Side-chain preferences of a minibinder against an FMN reductase-like protein

The target is an NADPH-dependent FMN reductase-like domain-containing protein from Actinomycetes, possibly a single domain of it. Its site consists largely of loops, bordered by parts of helices and strands.

Target sequence: MKIGVITGTTRPGNVGSFVGKWVAETLADRTDVTIVPVAVADFDLDLLNEPTHPGAANGNYENPKTQKWAAEIAQLDGFLFITPEYNAAPPAAFKNAFDLLFAEWTEKPVGFVGYSYHGAENAIKHWRDIVAIVKMKAVDSQVMLNLGTETVVDGKFQAAEGQAENLNKLLDEVISQLS

Starting binder, 94 residues: MSKEEKEAKKFVDPKDFKKVKKLIKKLKKLQKKSRKKGGEVGNAEDPNYKKASKYIRKLHKIFNKYEKQADPAKAAKIKSLEARLFGQFGFDEF

A model of the two together, with the target as the first chain:
């Protein structure tokens, strides 16, 4: 079973890449699933411009960048979305990456790792509504990283005490929802 | 004084506002240094990020004190102020 750990920000030097590395390192000892890091930035995605609505495409896309993205998501059984909060909402690049697909998300479990000066609480609330449309199984818990007390120090994200335990619990919930 | 500094004066007491102004001045100085080399202090790979992030966390601690005691409408205004102020230095995860 493969769990995609998705980072959705594209700004160079963004905190999200350091949070993503912290997630991978914290979960490195897990042997029950394969952790697959997925950076949206690596796919150089176009804004949604497919002639067929993704909900009707059934995995058949015309844009080669979308085809590569679809193949990456289709192979994954569940997800952790590592998300900041931009203007009380999900970041545009991550939302676009999500909007490009439909069937590739459907019936798969998802957990949220939010990071902001307020734990990305509002972004996660919106994400829960967003993923429900494509019938993803959002798990009840979430990890909220507060940048007021947790930050990048000497090239590593330093999470607060207890966050590693919270992250492992979040992954356990995602795994429990795997088909 | 910038619009954000004038707005901050409305939300925090005079003693804390004096600290806010000093922290903003320090951030502006670091940002100028980073921009001379094509960087930005809010970039976690920037050499000045460690100091800039420390000043940002001190600003957040001050504003968070007032946010916690405010009604929801005022708390939202303080969050909006933080987002705009911190965003000037590349700290935009709000």
């Amino acid at each position: 079973m493969k769990i995609g750990v998705i980072t959705g920000t594209t700004r160079p030097g963004n905190v999200g890449s350091f949070v993503g590395k912290w997630v991978a390192e914290t979960l490195a000892d897990r042997t029950d699933v394969t952790i697959v890091p997925v950076a949206v930035a690596d796919f150089d995605l176009d804004l949604l411009n497919e002639p067929t609505h993704p909900g009707a495409a059934n995995g058949n896309y015309e844009n080669p960048k979308t085809q590569k993205w679809a193949a990456e998501i289709a192979q994954l059984d569940g997800f952790l979305f590592i998300t900041p909060e931009y203007n009380a909402a999900p970041p545009a690049a991550f939302k676009n990456a999500f909007d490009l697909l439909f069937a590739e998300w459907t019936e798969k479990p998802v957990g949220f790792v939010g990071y902001s000066y307020h734990g990305a609480e509002n972004a996660i609330k919106h994400w829960r509504d967003i993923v429900a449309i494509v019938k993803m199984k959002a798990v009840d818990s979430q990890v909220m990283l507060n940048l007021g007390t947790e930050t990048v120090v000497d090239g590593k994200f330093q999470a607060a005490e207890g966050q590693a335990e919270n992250l492992n619990k979040l992954l356990d919930e995602v795994i429990s929802q795997l088909s | 004084m910038s619009k954000e500094e004038k707005e901050a004066k409305k939300f925090v007491d005079p003693k804390d506002f004096k600290k806010v102004k000093k922290l903003i001045k320090k951030l502006k100085k670091l940002q100028k240094k980073s921009r001379k080399k094509g960087g930005e202090v809010g970039n976690a790979e920037d050499p000045n990020y460690k100091k800039a992030s420390k000043y940002i966390r001190k600003l957040h601690k001050i504003f968070n004190k007032y946010e916690k005691q405010a009604d929801p409408a005022k708390a939202a205004k303080i969050k909006s102020l933080e987002a705009r102020l911190f965003g000037q230095f590349g700290f935009d995860e709000f």

All structures and outcomes here come from computational prediction, and none from an assay. Each step mutates the incumbent, the best design so far.

The first step puts glutamate in place of Tyr49, in the binder's third helix, and affinity will probably drop sharply. The tyrosine rests against the target's Val152, whereas the mutant cannot be placed with confidence. A carboxylate is presumably a poor substitute for a ring beside this nonpolar residue.

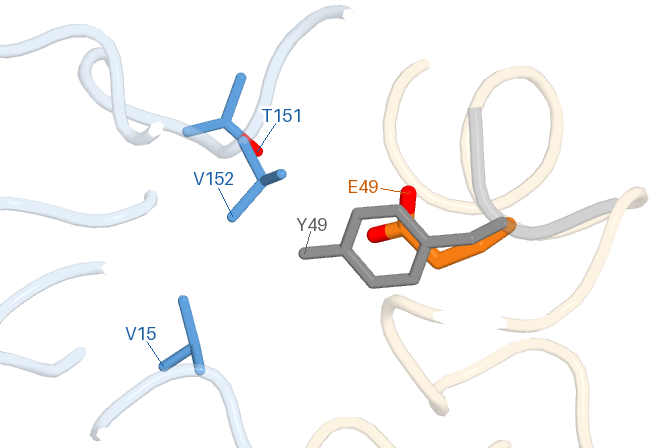
Glutamate in place of Tyr49 near target Thr151 and Val152, with the old side chain gray, the new one orange and target residues blue. Dashes in these pictures mark polar contacts in a single prediction; the discussion ignores those that don't recur across predictions.

The next step combines glutamine in place of Glu40, histidine in place of Asn43, tyrosine in place of Glu45 and valine in place of Arg57, presumably making the binder inferior to the incumbent. Among the original loop residues, Glu40 has no lasting contact, Asn43 meets target Gly13, and Glu45 grazes Gly13 and Phe18. Helical Arg57 lies against target Gly148 and Thr151. No reliable pose emerges, and no single mutation can be blamed.

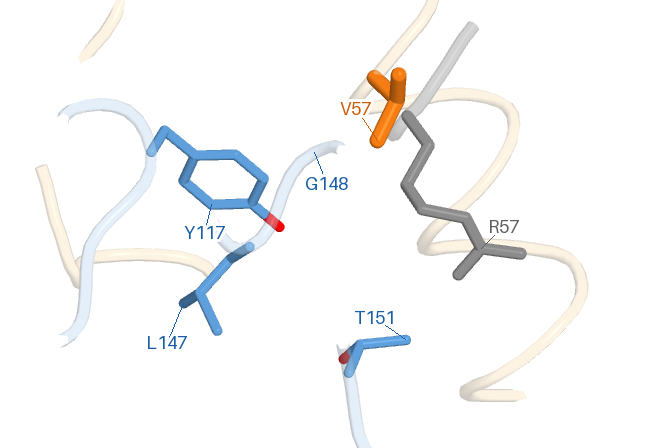
Valine in place of Arg57, with target Gly148 and Thr151.

The variant with glutamine in place of Arg57 shows improved predicted binding and becomes the incumbent. Glutamine gives up the contact with target Thr151, keeps Gly148 and adds a hydrogen bond to the backbone of Leu147. Its amide appears well matched to this loop's exposed backbone.

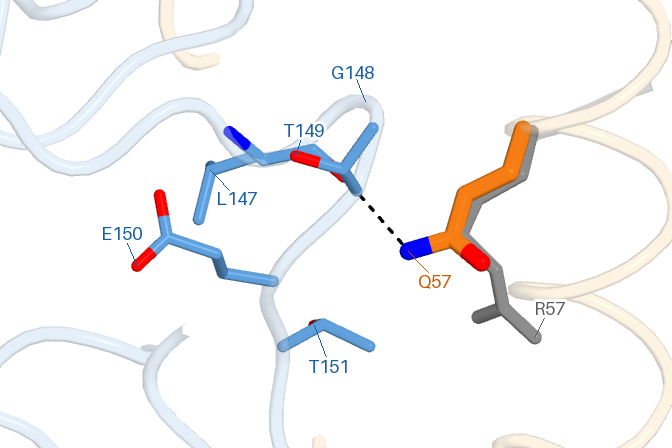
Glutamine in place of Arg57, with target Leu147, Gly148 and Thr151.

With arginine introduced in place of Lys79, in the fourth helix, modelled affinity rises, and the mutation is retained. Lysine lies against target His118 and forms a salt bridge with Glu85. Arginine pairs with Glu121 instead and both touches and hydrogen-bonds to His118. Its branched guanidinium plausibly serves two partners at once, outweighing a backbone bond lost between binder Phe94 and target Tyr86.

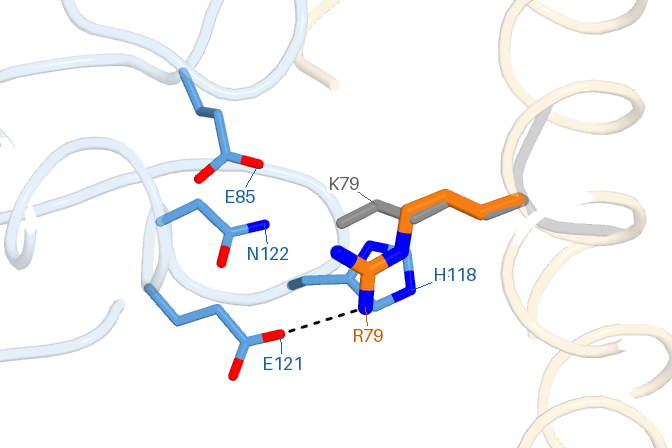
Arginine in place of Lys79, with target Glu85, His118 and Glu121.

Against the incumbent, lysine in place of Glu93, in the binder's tail, likely loses on binding. Glutamate lies along target Tyr115, Ser116 and Leu147 and bonds backbone to backbone with Tyr117. Lysine turns to Arg11, Tyr86 and Asn87 instead. Binder Asn43 and Ala44 also let go of target Gly13, so the rearrangement may cost more than it returns.

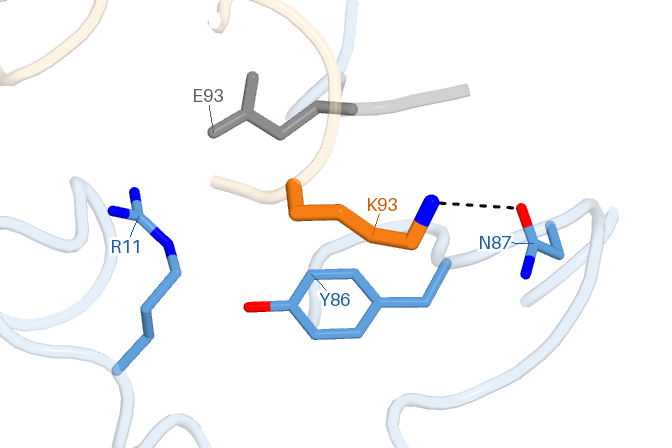
Lysine in place of Glu93, with target Arg11, Tyr86 and Asn87 and the old binder overlaid on the new pose.

For serine in place of Asp13, the computed verdict is inconsequential, and the incumbent stays. Neither residue at this binder loop position makes lasting contact with the target.

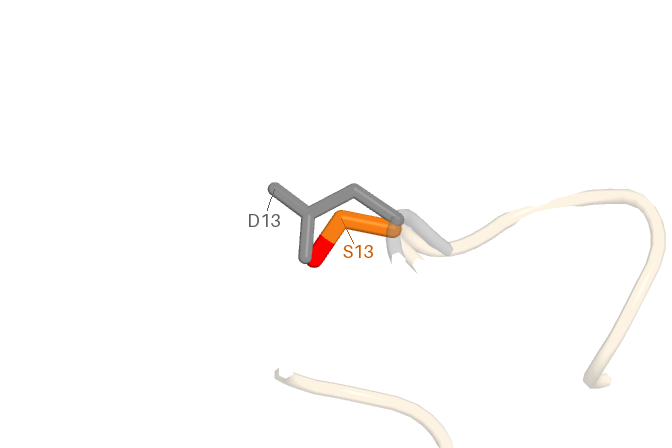
Serine in place of Asp13, with no target residue near enough to draw.

With aspartate in place of Ser53, in the third helix, affinity will probably decrease steeply. Serine only brushes target Thr151, while aspartate presses against it and forms a hydrogen bond. However, binder Gln57 loses its bond to target Leu147, and binder Lys50 its salt bridge with target Asp154. The larger, charged group may unsettle its neighbours along the helix.

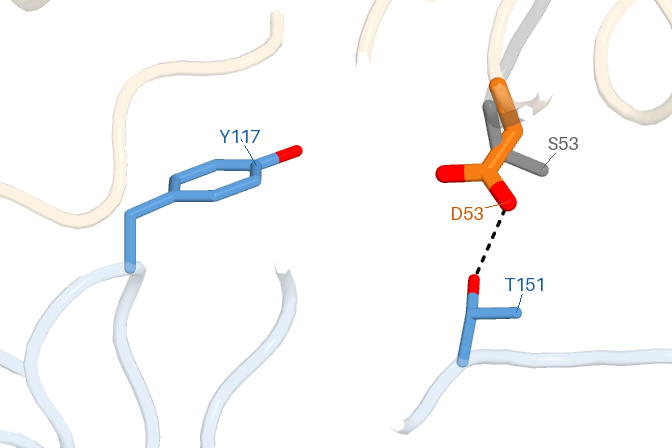
Aspartate in place of Ser53, with target Tyr117 and Thr151.

Arginine in place of Tyr49 presumably makes the binder inferior to the incumbent. By now the tyrosine hydrogen-bonds to target Thr151 as well as covering Val152. Arginine keeps the former bond but exchanges the packing for a bond to the Val152 backbone, and binder Gln57 again releases target Leu147. Taken with the glutamate result, this suggests that the ring's nonpolar surface matters.

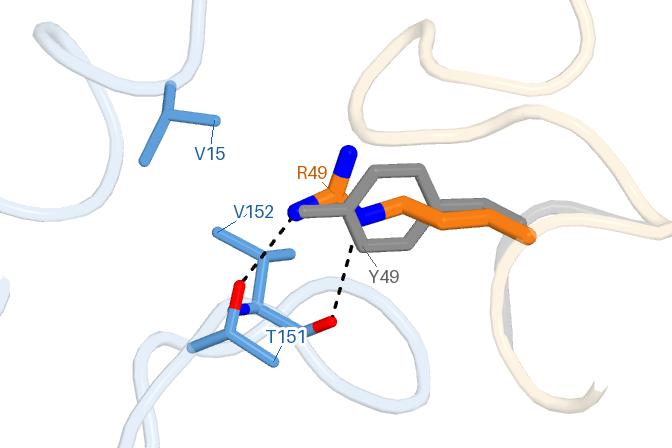
Arginine in place of Tyr49, with target Thr151 and Val152.

The variant with threonine in place of Gln57 shows greatly reduced predicted binding. Threonine still touches target Gly148 but seems too short to bond to the Leu147 backbone. The binder's links from Lys50 to target Asp154 and from Glu67 to target His118 also disappear.

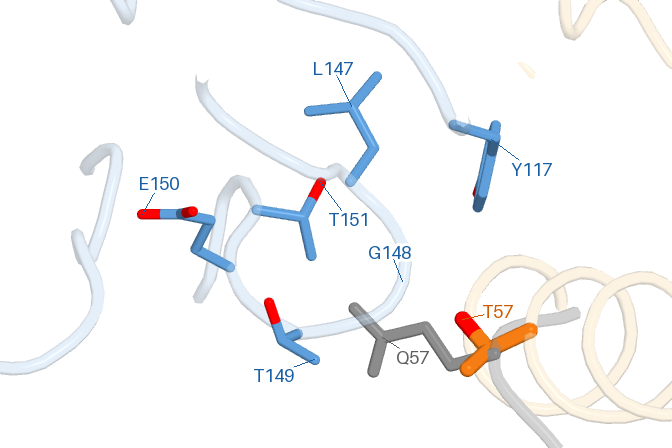
Threonine in place of Gln57, with target Leu147 and Gly148.

With histidine introduced in place of Arg79, expected affinity falls. Histidine remains against target His118 but loses both the hydrogen bond to it and the salt bridge with Glu121. Shorter and mostly neutral, it probably cannot satisfy this acidic patch.

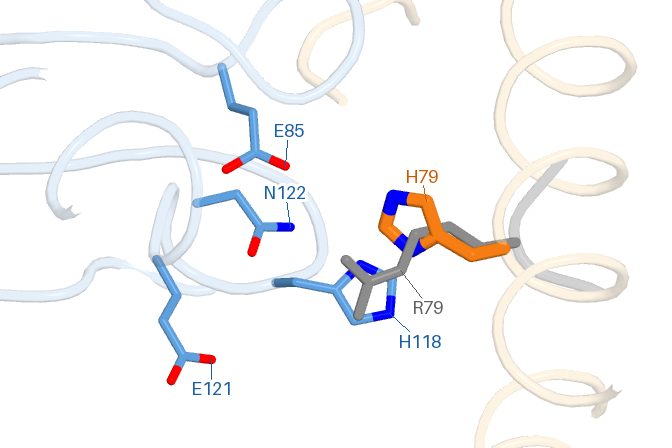
Histidine in place of Arg79, with target His118 and Glu121.

The following step brings proline in place of Ala44, glutamate in place of Lys50, lysine in place of Glu93 and glutamine in place of Phe94. The set likely wins on binding and becomes the incumbent. Proline lacks the amide hydrogen of alanine and loses the backbone bond to target Gly13, but nestles against Gly13, Phe18 and Val152. Glu50 trades the salt bridge with target Asp154 for a bond to its backbone and contact with Val153, despite the neighbouring like charge.

In the tail, Lys93 again leaves the region of target Tyr115, bonding through its backbone to Arg11 and Tyr86 and also to Asn87. Phe94 lies against target Tyr117 and His118, whereas Gln94 touches Val15 and Leu147 and hydrogen-bonds to Tyr117 and the Val15 backbone. No mutation earns individual credit, although the earlier setback with Lys93 alone suggests that its value depends on its companions.

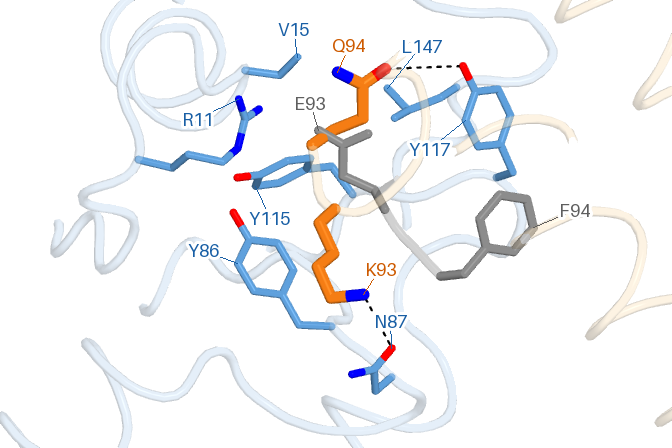
Glutamine in place of Phe94 and lysine in place of Glu93, with target Arg11, Val15, Asn87 and Tyr117 and the old binder overlaid on the new pose.

For arginine in place of Gln57, phenylalanine in place of His60, glutamate in place of Lys93 and phenylalanine in place of Gln94 together, the computed verdict is strongly detrimental. Arg57 forfeits the bond to target Leu147. Phe60, in the third helix, still lies against target Tyr117 but cannot reproduce histidine's bond to its backbone. The tail returns to roughly its former arrangement, with Glu93 pairing with target Arg11. The two lost helix bonds may contribute, but the effects cannot be separated.

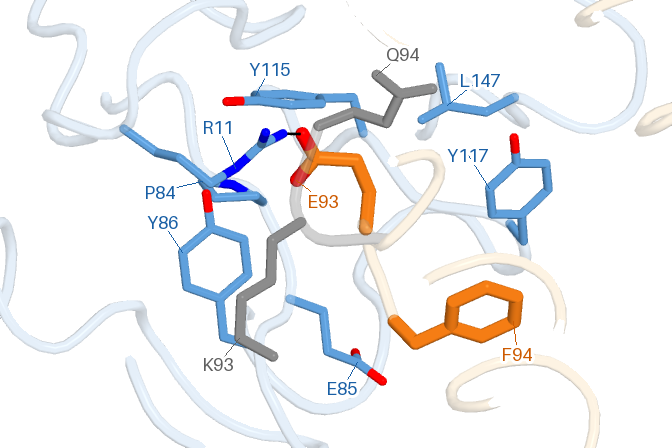
Phenylalanine in place of Gln94 and glutamate in place of Lys93, with target Arg11, Glu85 and Tyr117 and the old binder overlaid on the new pose.

With isoleucine in place of Phe86, in the fourth helix, affinity will probably stay put, and phenylalanine is kept. Both lie against target Tyr117, suggesting that nonpolar bulk suffices here.

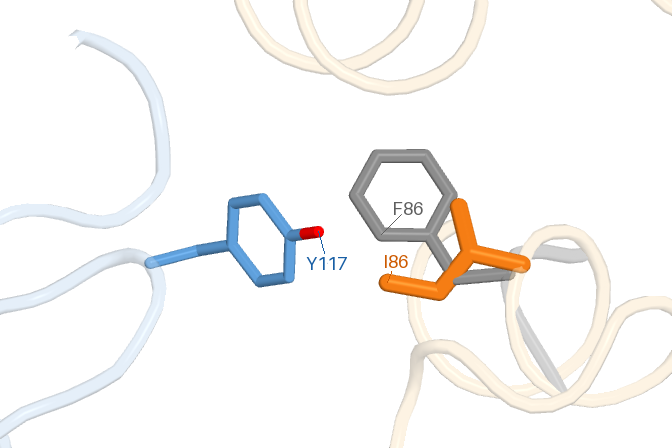
Isoleucine in place of Phe86, with target Tyr117.

Alanine in place of Lys93 presumably leaves the binder inferior to the incumbent. The contacts with target Arg11, Tyr86 and Asn87 vanish, and alanine merely skims Tyr117. Binder Gln94 also leaves target Val15, so the lysine may help position the whole tail.

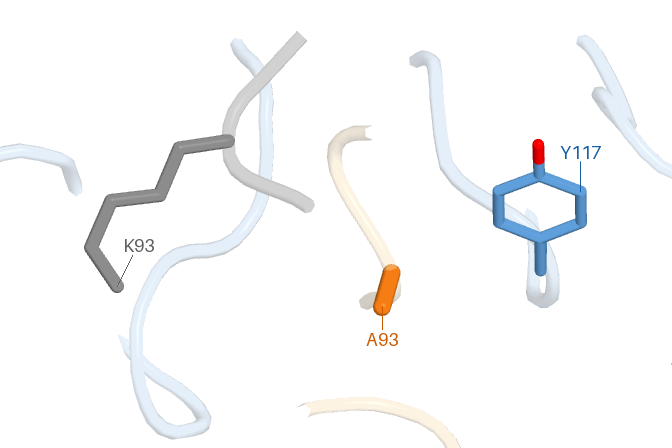
Alanine in place of Lys93, with target Tyr117.

The variant with valine in place of Phe91 shows much weaker predicted binding. The contacts at this loop position do not explain it, since valine engages target Tyr117 more than phenylalanine does. Binder Lys93 and Gln94 lose backbone bonds to target Arg11 and Val15, hinting that the ring helps shape the tail.

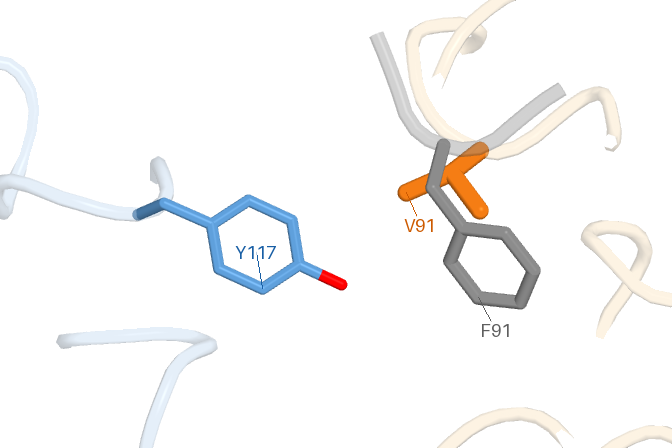
Valine in place of Phe91, with target Tyr117.

The best design overall carries Pro44, Glu50, Gln57, Arg79, Lys93 and Gln94. It is predicted to bind far better than the start, through a confidently modelled interface.

Final sequence: MSKEEKEAKKFVDPKDFKKVKKLIKKLKKLQKKSRKKGGEVGNPEDPNYEKASKYIQKLHKIFNKYEKQADPAKAAKIRSLEARLFGQFGFDKQ

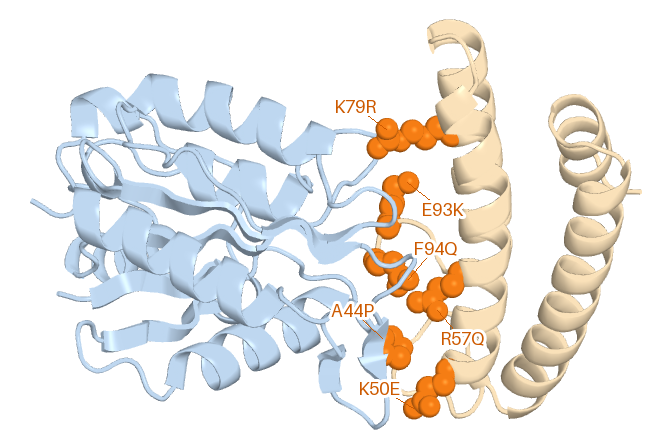
The final complex, with the target pale blue, the binder pale orange and side chains differing from the start as orange spheres.

Against this target, the predictions favor a third helix offering tyrosine at 49 to target Val152 and Thr151, a small serine at 53, and glutamine at 57 to reach the Leu147 backbone. Binder Ile56, His60 and a large hydrophobe at 86 surround target Tyr117, while arginine at 79 spans target His118 and Glu121. Pro44, Glu50, Lys93 and Gln94 are supported as a set, with Phe91 retained. The predictions disfavor charged residues at 49, aspartate at 53, threonine or arginine at 57, histidine at 79, valine at 91 and alanine at 93. They also caution against judging a new hydrogen bond without counting the contacts lost around it.